# Fitting a minibinder to an AGD14-like protein

The starting design was a 64-residue helical minibinder that lay against its target mainly through helix 1 and the loop leading into helix 3. The target was the putative ADP-ribosylation factor GTPase-activating protein AGD14-like protein from Chrysochromulina tobinii, or possibly one domain of it.

Target sequence: MAQTKKMEEKWQRILKECQKKPENKSCFDCMGRGNQYVVLNFNTFVCTACSGIHREMQHKIKSVGMSTFTTDEIKAVDAGGNDKAQKMWMAKYDARDGAVPAEGEVEKLRAFLKRKYQEKRCGKHTGSGRFPKIAHRSKHFESA

Starting design: SEEKEEFMESFEIQMEGAKRYYRALKGLPPDAPLTIDEIYKGLPFVPKEEFEEHLRRYRRYLSQ

Folding the sequences together gives this model.
Amino acid sequence: MAQTKKMEEKWQRILKECQKKPENKSCFDCMGRGNQYVVLNFNTFVCTACSGIHREMQHKIKSVGMSTFTTDEIKAVDAGGNDKAQKMWMAKYDARDGAVPAEGEVEKLRAFLKRKYQEKRCGKHTGSGRFPKIAHRSKHFESA
Amino acid sequence: SEEKEEFMESFEIQMEGAKRYYRALKGLPPDAPLTIDEIYKGLPFVPKEEFEEHLRRYRRYLSQ
Repeated sequence: MAQTKKMEEKWQRILKECQKKPENKSCFDCMGRGNQYVVLNFNTFVCTACSGIHREMQHKIKSVGMSTFTTDEIKAVDAGGNDKAQKMWMAKYDARDGAVPAEGEVEKLRAFLKRKYQEKRCGKHTGSGRFPKIAHRSKHFESA
Repeated sequence: SEEKEEFMESFEIQMEGAKRYYRALKGLPPDAPLTIDEIYKGLPFVPKEEFEEHLRRYRRYLSQ
């Protein structure tokens, strides 16, 4: 009982230290200022608006300040974070994916993040992952 | 007091995020005034009682 409470307090401090790391101080998805939510599916820190979009995709979200994290969830966040997620989810980002929408462009962010996570268009090929219109842009014949 | 400062900063950032999300959902201007209930609707996965407790704490800290 007392040891469990002491361990929980230790892990809550570790979570707050993770939140303060430079890579985690900005939203993983829109690059804006907010980092108050964790997407447990990907161990990323995101802003409130992007967390709402993740909820629309049925992802599991917790607020750092207003939710209770389990020890296992905090361990996963500590081992993960925005730095590692960048290598997985943005490894193949290309201008053909469109610009990453700015903070506050919620409708554009919704469309972009659904392509990013449900179609996996920006990351490594752990599913489908090619834009269907790439060939159109690579023009190899035109009359002068 | 470090915990107080962290709480204040985090709460302010979350409120701005909630406002932006709610305004976008309703097609409102980016500077539209919002009620407390409207701001709360921009906070996913937060129980209302927790929000109200944090809001009371925030207001108390502002008055110090």

Along helix 1, Glu6 and Arg20 formed salt bridges with the target's Lys20 and Glu103, while Ile13 and Gln14 rested on its Gln36. The binder's Tyr21 lay over the target's Ala49, Gly52 and Val106 and hydrogen-bonded to its Glu56, and Ala24 also met Val106. In the binder's loop, Pro44 and Phe45 covered the target's Tyr37, Arg55 and Ile61. Val46, together with His54 from helix 3, leaned on the target's Met66.

Every structure and outcome here came from computer prediction, and none from a laboratory measurement. Each variant was built on, and compared with, the best design so far, called the incumbent.

## Helix 1, from the target's Val106 to its Gln36

The first variant combined A24V, K41Q and K48R, and it was a better predicted binder than the start. Ala24 had packed against the target's Val106, and the larger valine reached its Glu107 as well. Gln41 only grazed the target's Arg55, and position 48 made no lasting contact before or after. Fuller nonpolar packing at 24 was a plausible cause, though it was not tested alone. All three swaps were carried forward.

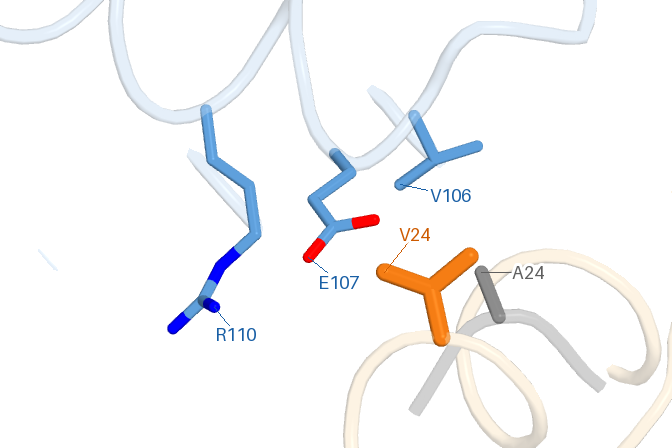
A24V beside the target's Val106, Glu107 and Arg110, with the old side chain gray, the new one orange and target residues blue. Here and below, any dashes link polar atoms that lie close in one sampled model; the text counts only contacts that most of the models share.

Q14V, G42S and L43Y together scored below the incumbent. Gln14 had rested on the target's Gln36, Gly42 had brushed its Thr48, and Leu43 had lightly touched its Tyr37, Thr48 and Arg55. The variant could not be placed reliably on the target. Losing a polar side chain at 14 or adding bulk at 42 and 43 might each have been responsible.

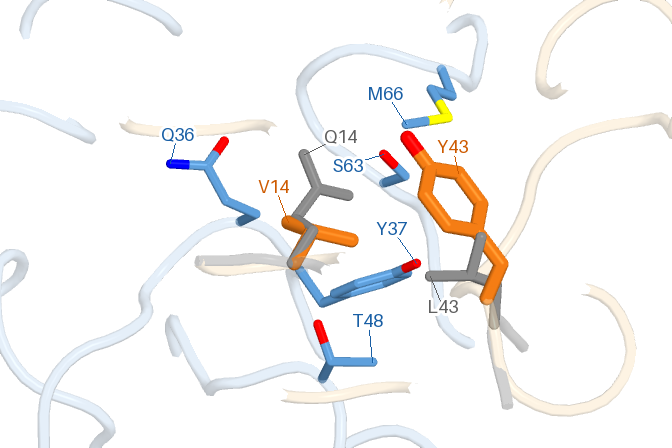
Q14V and L43Y laid onto the earlier design's pose, with the target's Gln36, Tyr37, Thr48, Ser63 and Met66.

With I13E and E38Q, the design scored above the incumbent. Ile13, which by then lay against the target's Arg33, became a glutamate that hydrogen-bonded to its Gln36. Position 38, in helix 2, stayed clear of the target. The gain came despite the loss of salt bridges from the binder's Glu9 and Arg20 to the target's Arg33 and Glu103. A polar partner may have suited Gln36, although the pair shared the credit and both were kept.

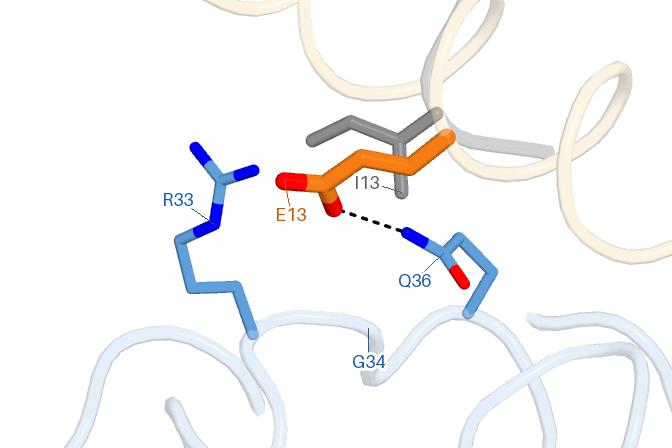
I13E near the target's Arg33, Gly34 and Gln36.

R20Y with E50F gave a much poorer predicted binder. Arg20 had been lying on the target's Gly104, and Glu50, in helix 3, on its Met66. Both flexible, charged side chains became rigid aromatic rings, and no dependable pose emerged. The rings may have been hard to accommodate, but the blame could not be divided.

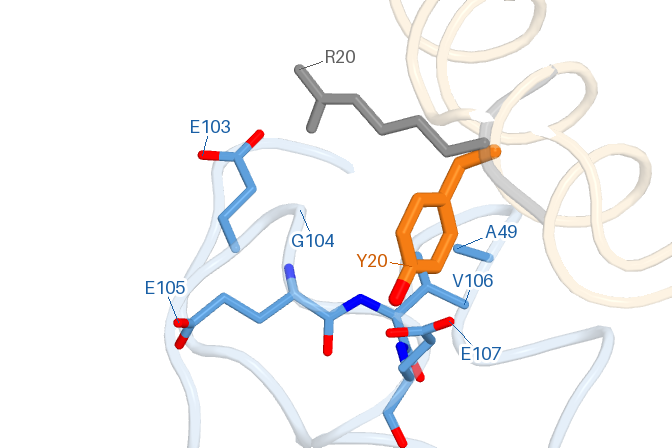
R20Y laid onto the earlier design's pose, with the target's Ala49 and its stretch from Glu103 to Glu107.

A variant carrying E13D and E50I scored below the incumbent. The shorter Asp13 still reached the target's Gln36, now through a backbone hydrogen bond, and Ile50 packed on its Met66 as glutamate had. The binder shifted, bringing Phe11 and Gln14 onto Met66 and letting Gln14 hydrogen-bond to the target's Ser63. Meanwhile Tyr21 came off the target's Gly52 and lost its hydrogen bonds to that backbone and to Glu56. With gains and losses mixed, the contacts did not settle why the result fell.

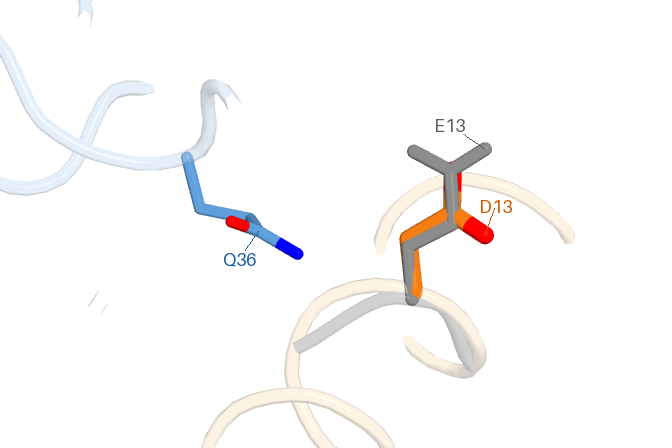
E13D beside the target's Gln36, with the old binder laid onto the new pose.

## The surface around the target's Thr48 and Gly52

L43Q, F45M and F51E produced a far poorer predicted binder. Phe45 had packed on the target's Arg55 and Ile61 and made a backbone hydrogen bond to its Ser67. Leu43 had only skimmed the target's Tyr37 and Thr48, and Phe51 its Met66. The prediction found no convincing placement afterward. Nonpolar residues with so little target contact may support the binder's own fold, so making 43 and 51 polar could have loosened it.

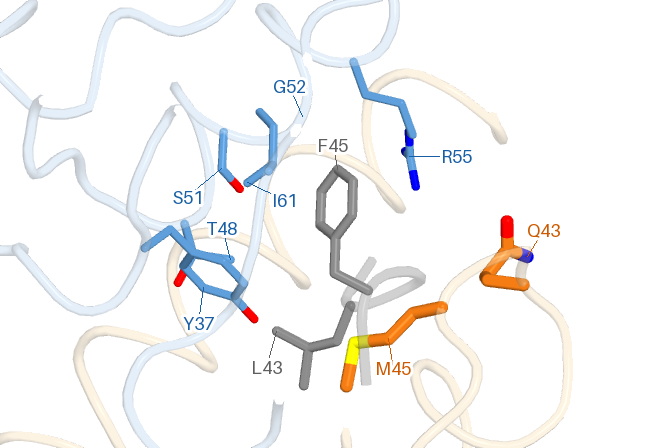
F45M and L43Q laid onto the earlier design's pose, with the target's Tyr37, Thr48, Ser51, Gly52, Arg55 and Ile61.

Y21E, made alone, scored far below the incumbent. The tyrosine had covered the target's Ala49, Gly52, Ile53 and Glu56, hydrogen-bonding to Glu56 and the Gly52 backbone. With glutamate there, the binder had no reliable pose. Small residues such as alanine and glycine leave a flat patch on a helix that a ring can lie across. Glutamate probably failed to cover it, while also bringing a negative charge toward the target's Glu56.

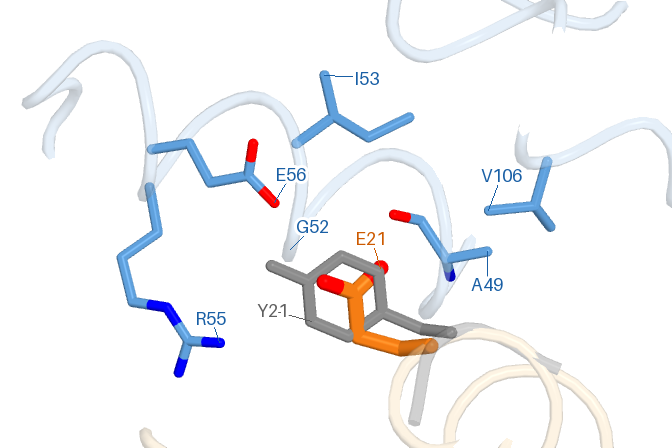
Y21E laid onto the earlier design's pose, with the target's Ala49, Gly52, Ile53, Arg55, Glu56 and Val106.

Three histidines in helix 1, from E13H, Q14H and G17H, made a much poorer predicted binder. Glu13 and Gln14 had both engaged the target's Gln36, and Gly17 had sat just within reach of its Thr48 and Ala49. How the variant would sit was uncertain. A glycine facing the target can let two backbones approach closely, so a ring at 17 may have been an obstacle, though the changes beside Gln36 were suspects too.

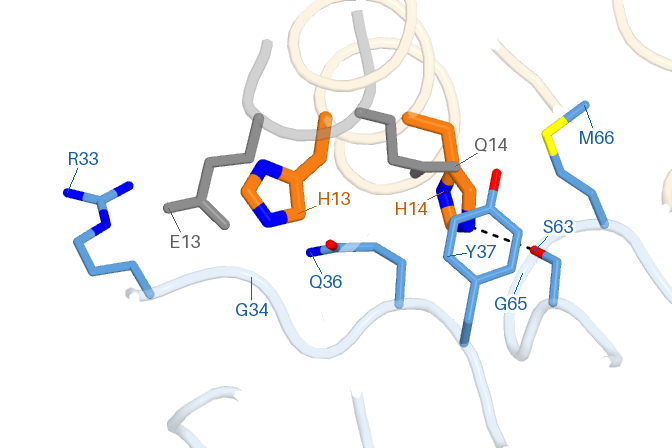
Q14H and E13H with the target's Arg33, Gly34, Gln36, Tyr37, Ser63, Gly65 and Met66.

The combination of A18N, L43F and E50D scored well below the incumbent. Asn18 hydrogen-bonded to the target's Tyr37, where alanine had only grazed its Thr48. Phe43 spread much further than leucine had, across the target's Tyr37, Thr48, Ser51, Gly52 and Arg55, while Asp50 let go of its Met66.

The binder also moved. Phe7 and Phe11 reached the target's Met66 and Ser10 bonded to its Lys16, but Gln14 left its Gln36, and Tyr21 lost its hydrogen bonds. The larger residues at 18 and 43 may have made their new contacts by displacing the binder from a better position.

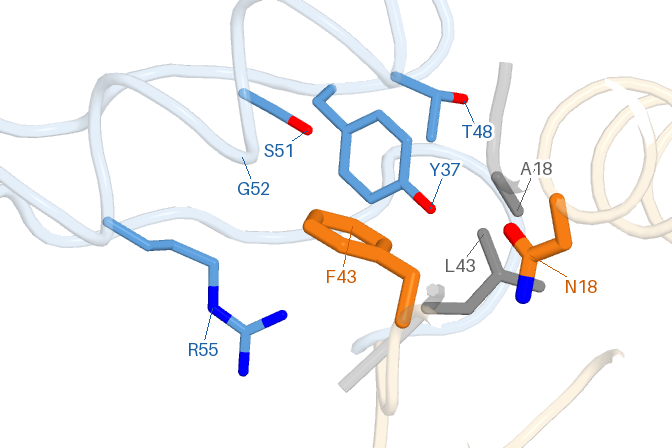
L43F and A18N against the target's Tyr37, Thr48, Ser51, Gly52 and Arg55.

## The edges of the interface

E13N paired with F51N was a far poorer predicted binder. Glu13 had hydrogen-bonded to the target's Gln36, and Phe51 had been at the fringe of its Met66. No trustworthy pose remained. Asparagine is shorter than glutamate and less favorable in helices. This was also another steep drop involving a polar residue at 51, which fitted a structural role for the phenylalanine without proving one.

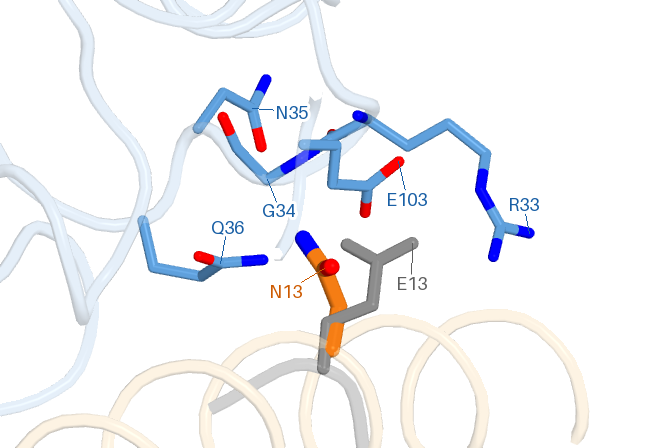
E13N laid onto the earlier design's pose, with the target's Arg33, Gly34, Asn35, Gln36 and Glu103.

S10E and V24A together scored far below the incumbent. Ser10 had made only glancing contact with the target's Gln36, while Val24 had packed on its Val106 and Glu107. The variant could not be positioned with confidence. Returning to alanine presumably gave up some packing, but the starting design had managed with it, so the longer, charged residue at 10 may have mattered too.

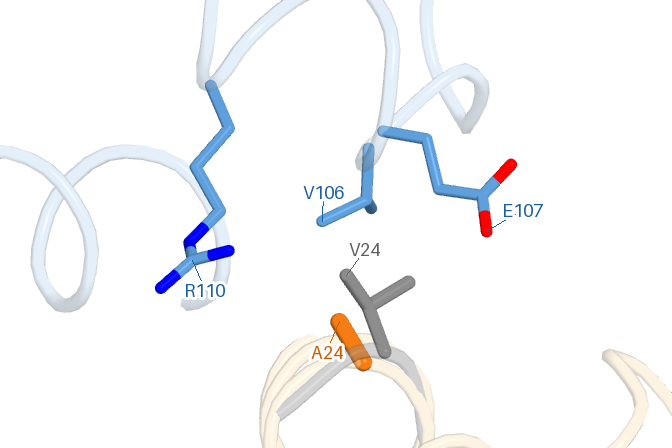
V24A laid onto the earlier design's pose, with the target's Val106, Glu107 and Arg110.

## The binder's loop and the target's strands

F45A with P47S yielded a better predicted binder. Ala45 kept contact with the target's Ile61, but lost the packing on its Arg55 and the backbone bond to its Ser67. Pro47 had brushed the target's Met66, whereas serine made no steady contact. Elsewhere, Phe11 and Gln14 settled on Met66, Gln14 bonded to the target's Ser63, and Tyr21 gave up its hydrogen bonds and its packing on the target's Gly52.

The same exchange had accompanied a poorer result with E13D and E50I, so it could not explain the gain by itself. A slimmer, more flexible loop may have seated more easily. Both swaps joined the incumbent.

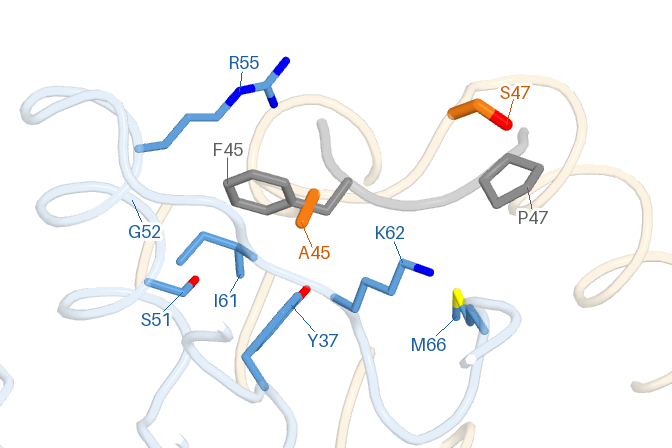
F45A and P47S with the target's Tyr37, Ser51, Gly52, Arg55, Ile61, Lys62 and Met66.

In the same loop, P44L and V46Q scored far below the incumbent. Pro44 had nestled against the target's Tyr37, Thr48, Ser51 and Gly52, and Val46 against its Met66. The prediction no longer settled on a credible pose. Proline both fixes a loop's shape and stacks well on aromatic rings, and valine is a natural nonpolar partner for methionine, so either loss could have been costly.

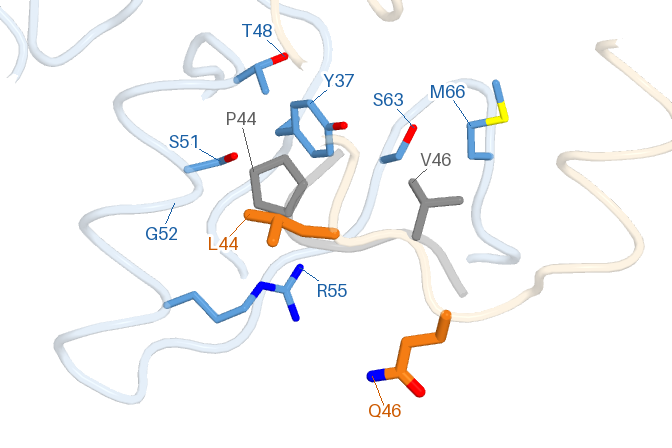
P44L and V46Q with the target's Tyr37, Thr48, Ser51, Gly52, Arg55, Ser63 and Met66.

The single swap Q14N scored above the incumbent and was kept. Like glutamine, Asn14 packed on the target's Gln36 and Met66 and hydrogen-bonded to its Ser63, but it dropped a bond to its Tyr37. The backbone of the binder's Pro44 now bonded to Tyr37, and Leu43 reached Met66. Shortening the amide by one carbon seemed to let the loop close in while preserving the link to Ser63.

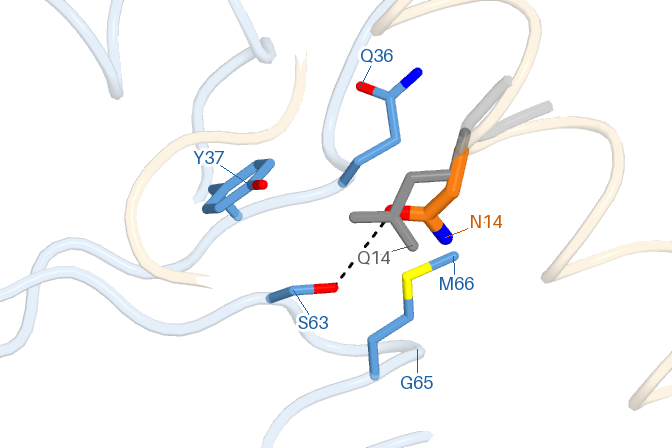
Q14N among the target's Gln36, Tyr37, Ser63, Gly65 and Met66.

A45G scored about level with the incumbent, which stayed in place. Alanine had packed on the target's Ile61, while glycine only skimmed Ile61, Arg55 and Ser67. The binder's Val24 gained contact with the target's Gly104. Side-chain packing at 45 apparently contributed little in this arrangement.

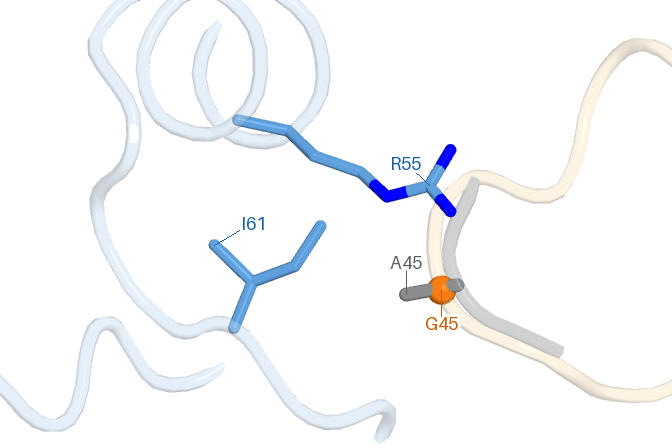
A45G near the target's Arg55 and Ile61.

## Along the binder's helices

E6W, A18L and V24H made a much poorer predicted binder. Glu6 had formed a salt bridge with the target's Lys20, Ala18 had just touched its Thr48, and Val24 had packed on its Val106. All three positions grew bulkier, and no reliable placement was found. The lost charge pair, crowding at 18 and a more polar group at 24 were all possible causes.

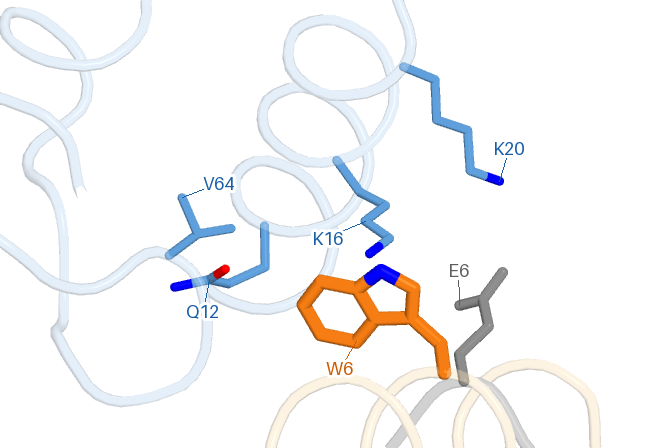
E6W with the target's Gln12, Lys16, Lys20 and Val64.

E53R, in helix 3, left the design a roughly equal predicted binder and was not adopted. Neither side chain held a contact with the target, although the binder's Ser10 picked up a hydrogen bond to the target's Lys16. The charge reversal was probably tolerated because it lay outside the interface.

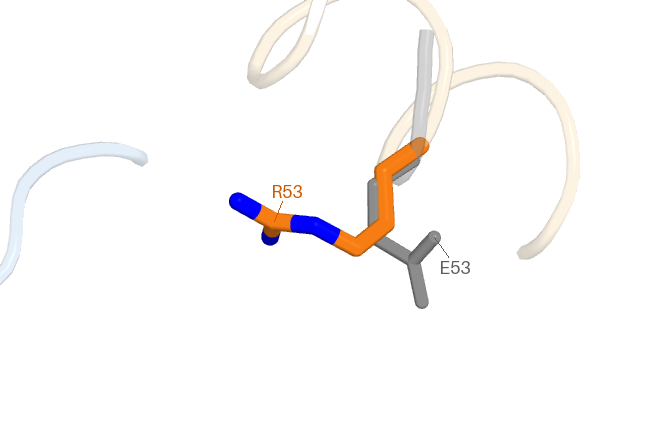
E53R, with no target residue close enough to be drawn.

## What the predictions favor

The best design overall was the incumbent established by Q14N, which also carried I13E, A24V, E38Q, K41Q, F45A, P47S and K48R. It scored far above the start, and its interface was predicted with confidence.

Final design: SEEKEEFMESFEENMEGAKRYYRVLKGLPPDAPLTIDQIYQGLPAVSREEFEEHLRRYRRYLSQ

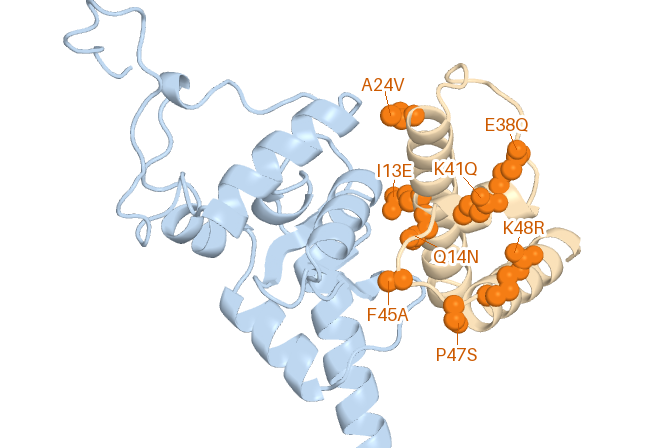
The final complex, with the target pale blue, the binder pale orange and the side chains that differ from the start as orange spheres.

The predictions favored a binder that surrounded the target's Met66, here with Phe11, Asn14, Met15, Leu43, Val46, Phe51 and His54, a mostly nonpolar group. The clearest single-position evidence supported a short amide at 14, bonding to the target's Ser63, and tyrosine over glutamate at 21. In the final design that ring lay on the target's Thr48, Ala49 and Gly52 without its earlier hydrogen bonds, suggesting that coverage mattered more.

Evidence from combined swaps, and so less certain, favored glutamate at 13 beside the target's Gln36, valine at 24 against its Val106, and proline at 44 on its Tyr37. Glu6 and Arg20 supplied complementary charges for the target's Lys20 and Glu103. A small residue sufficed at 45, and 53 accepted either charge.

The swap most clearly to avoid was an acid in place of Tyr21. Added bulk at 17, 18 or 43, aromatic rings at 20 or 50, and polar replacements for Val46 or Phe51 also appeared only in poorer predicted binders, though always in company with other swaps.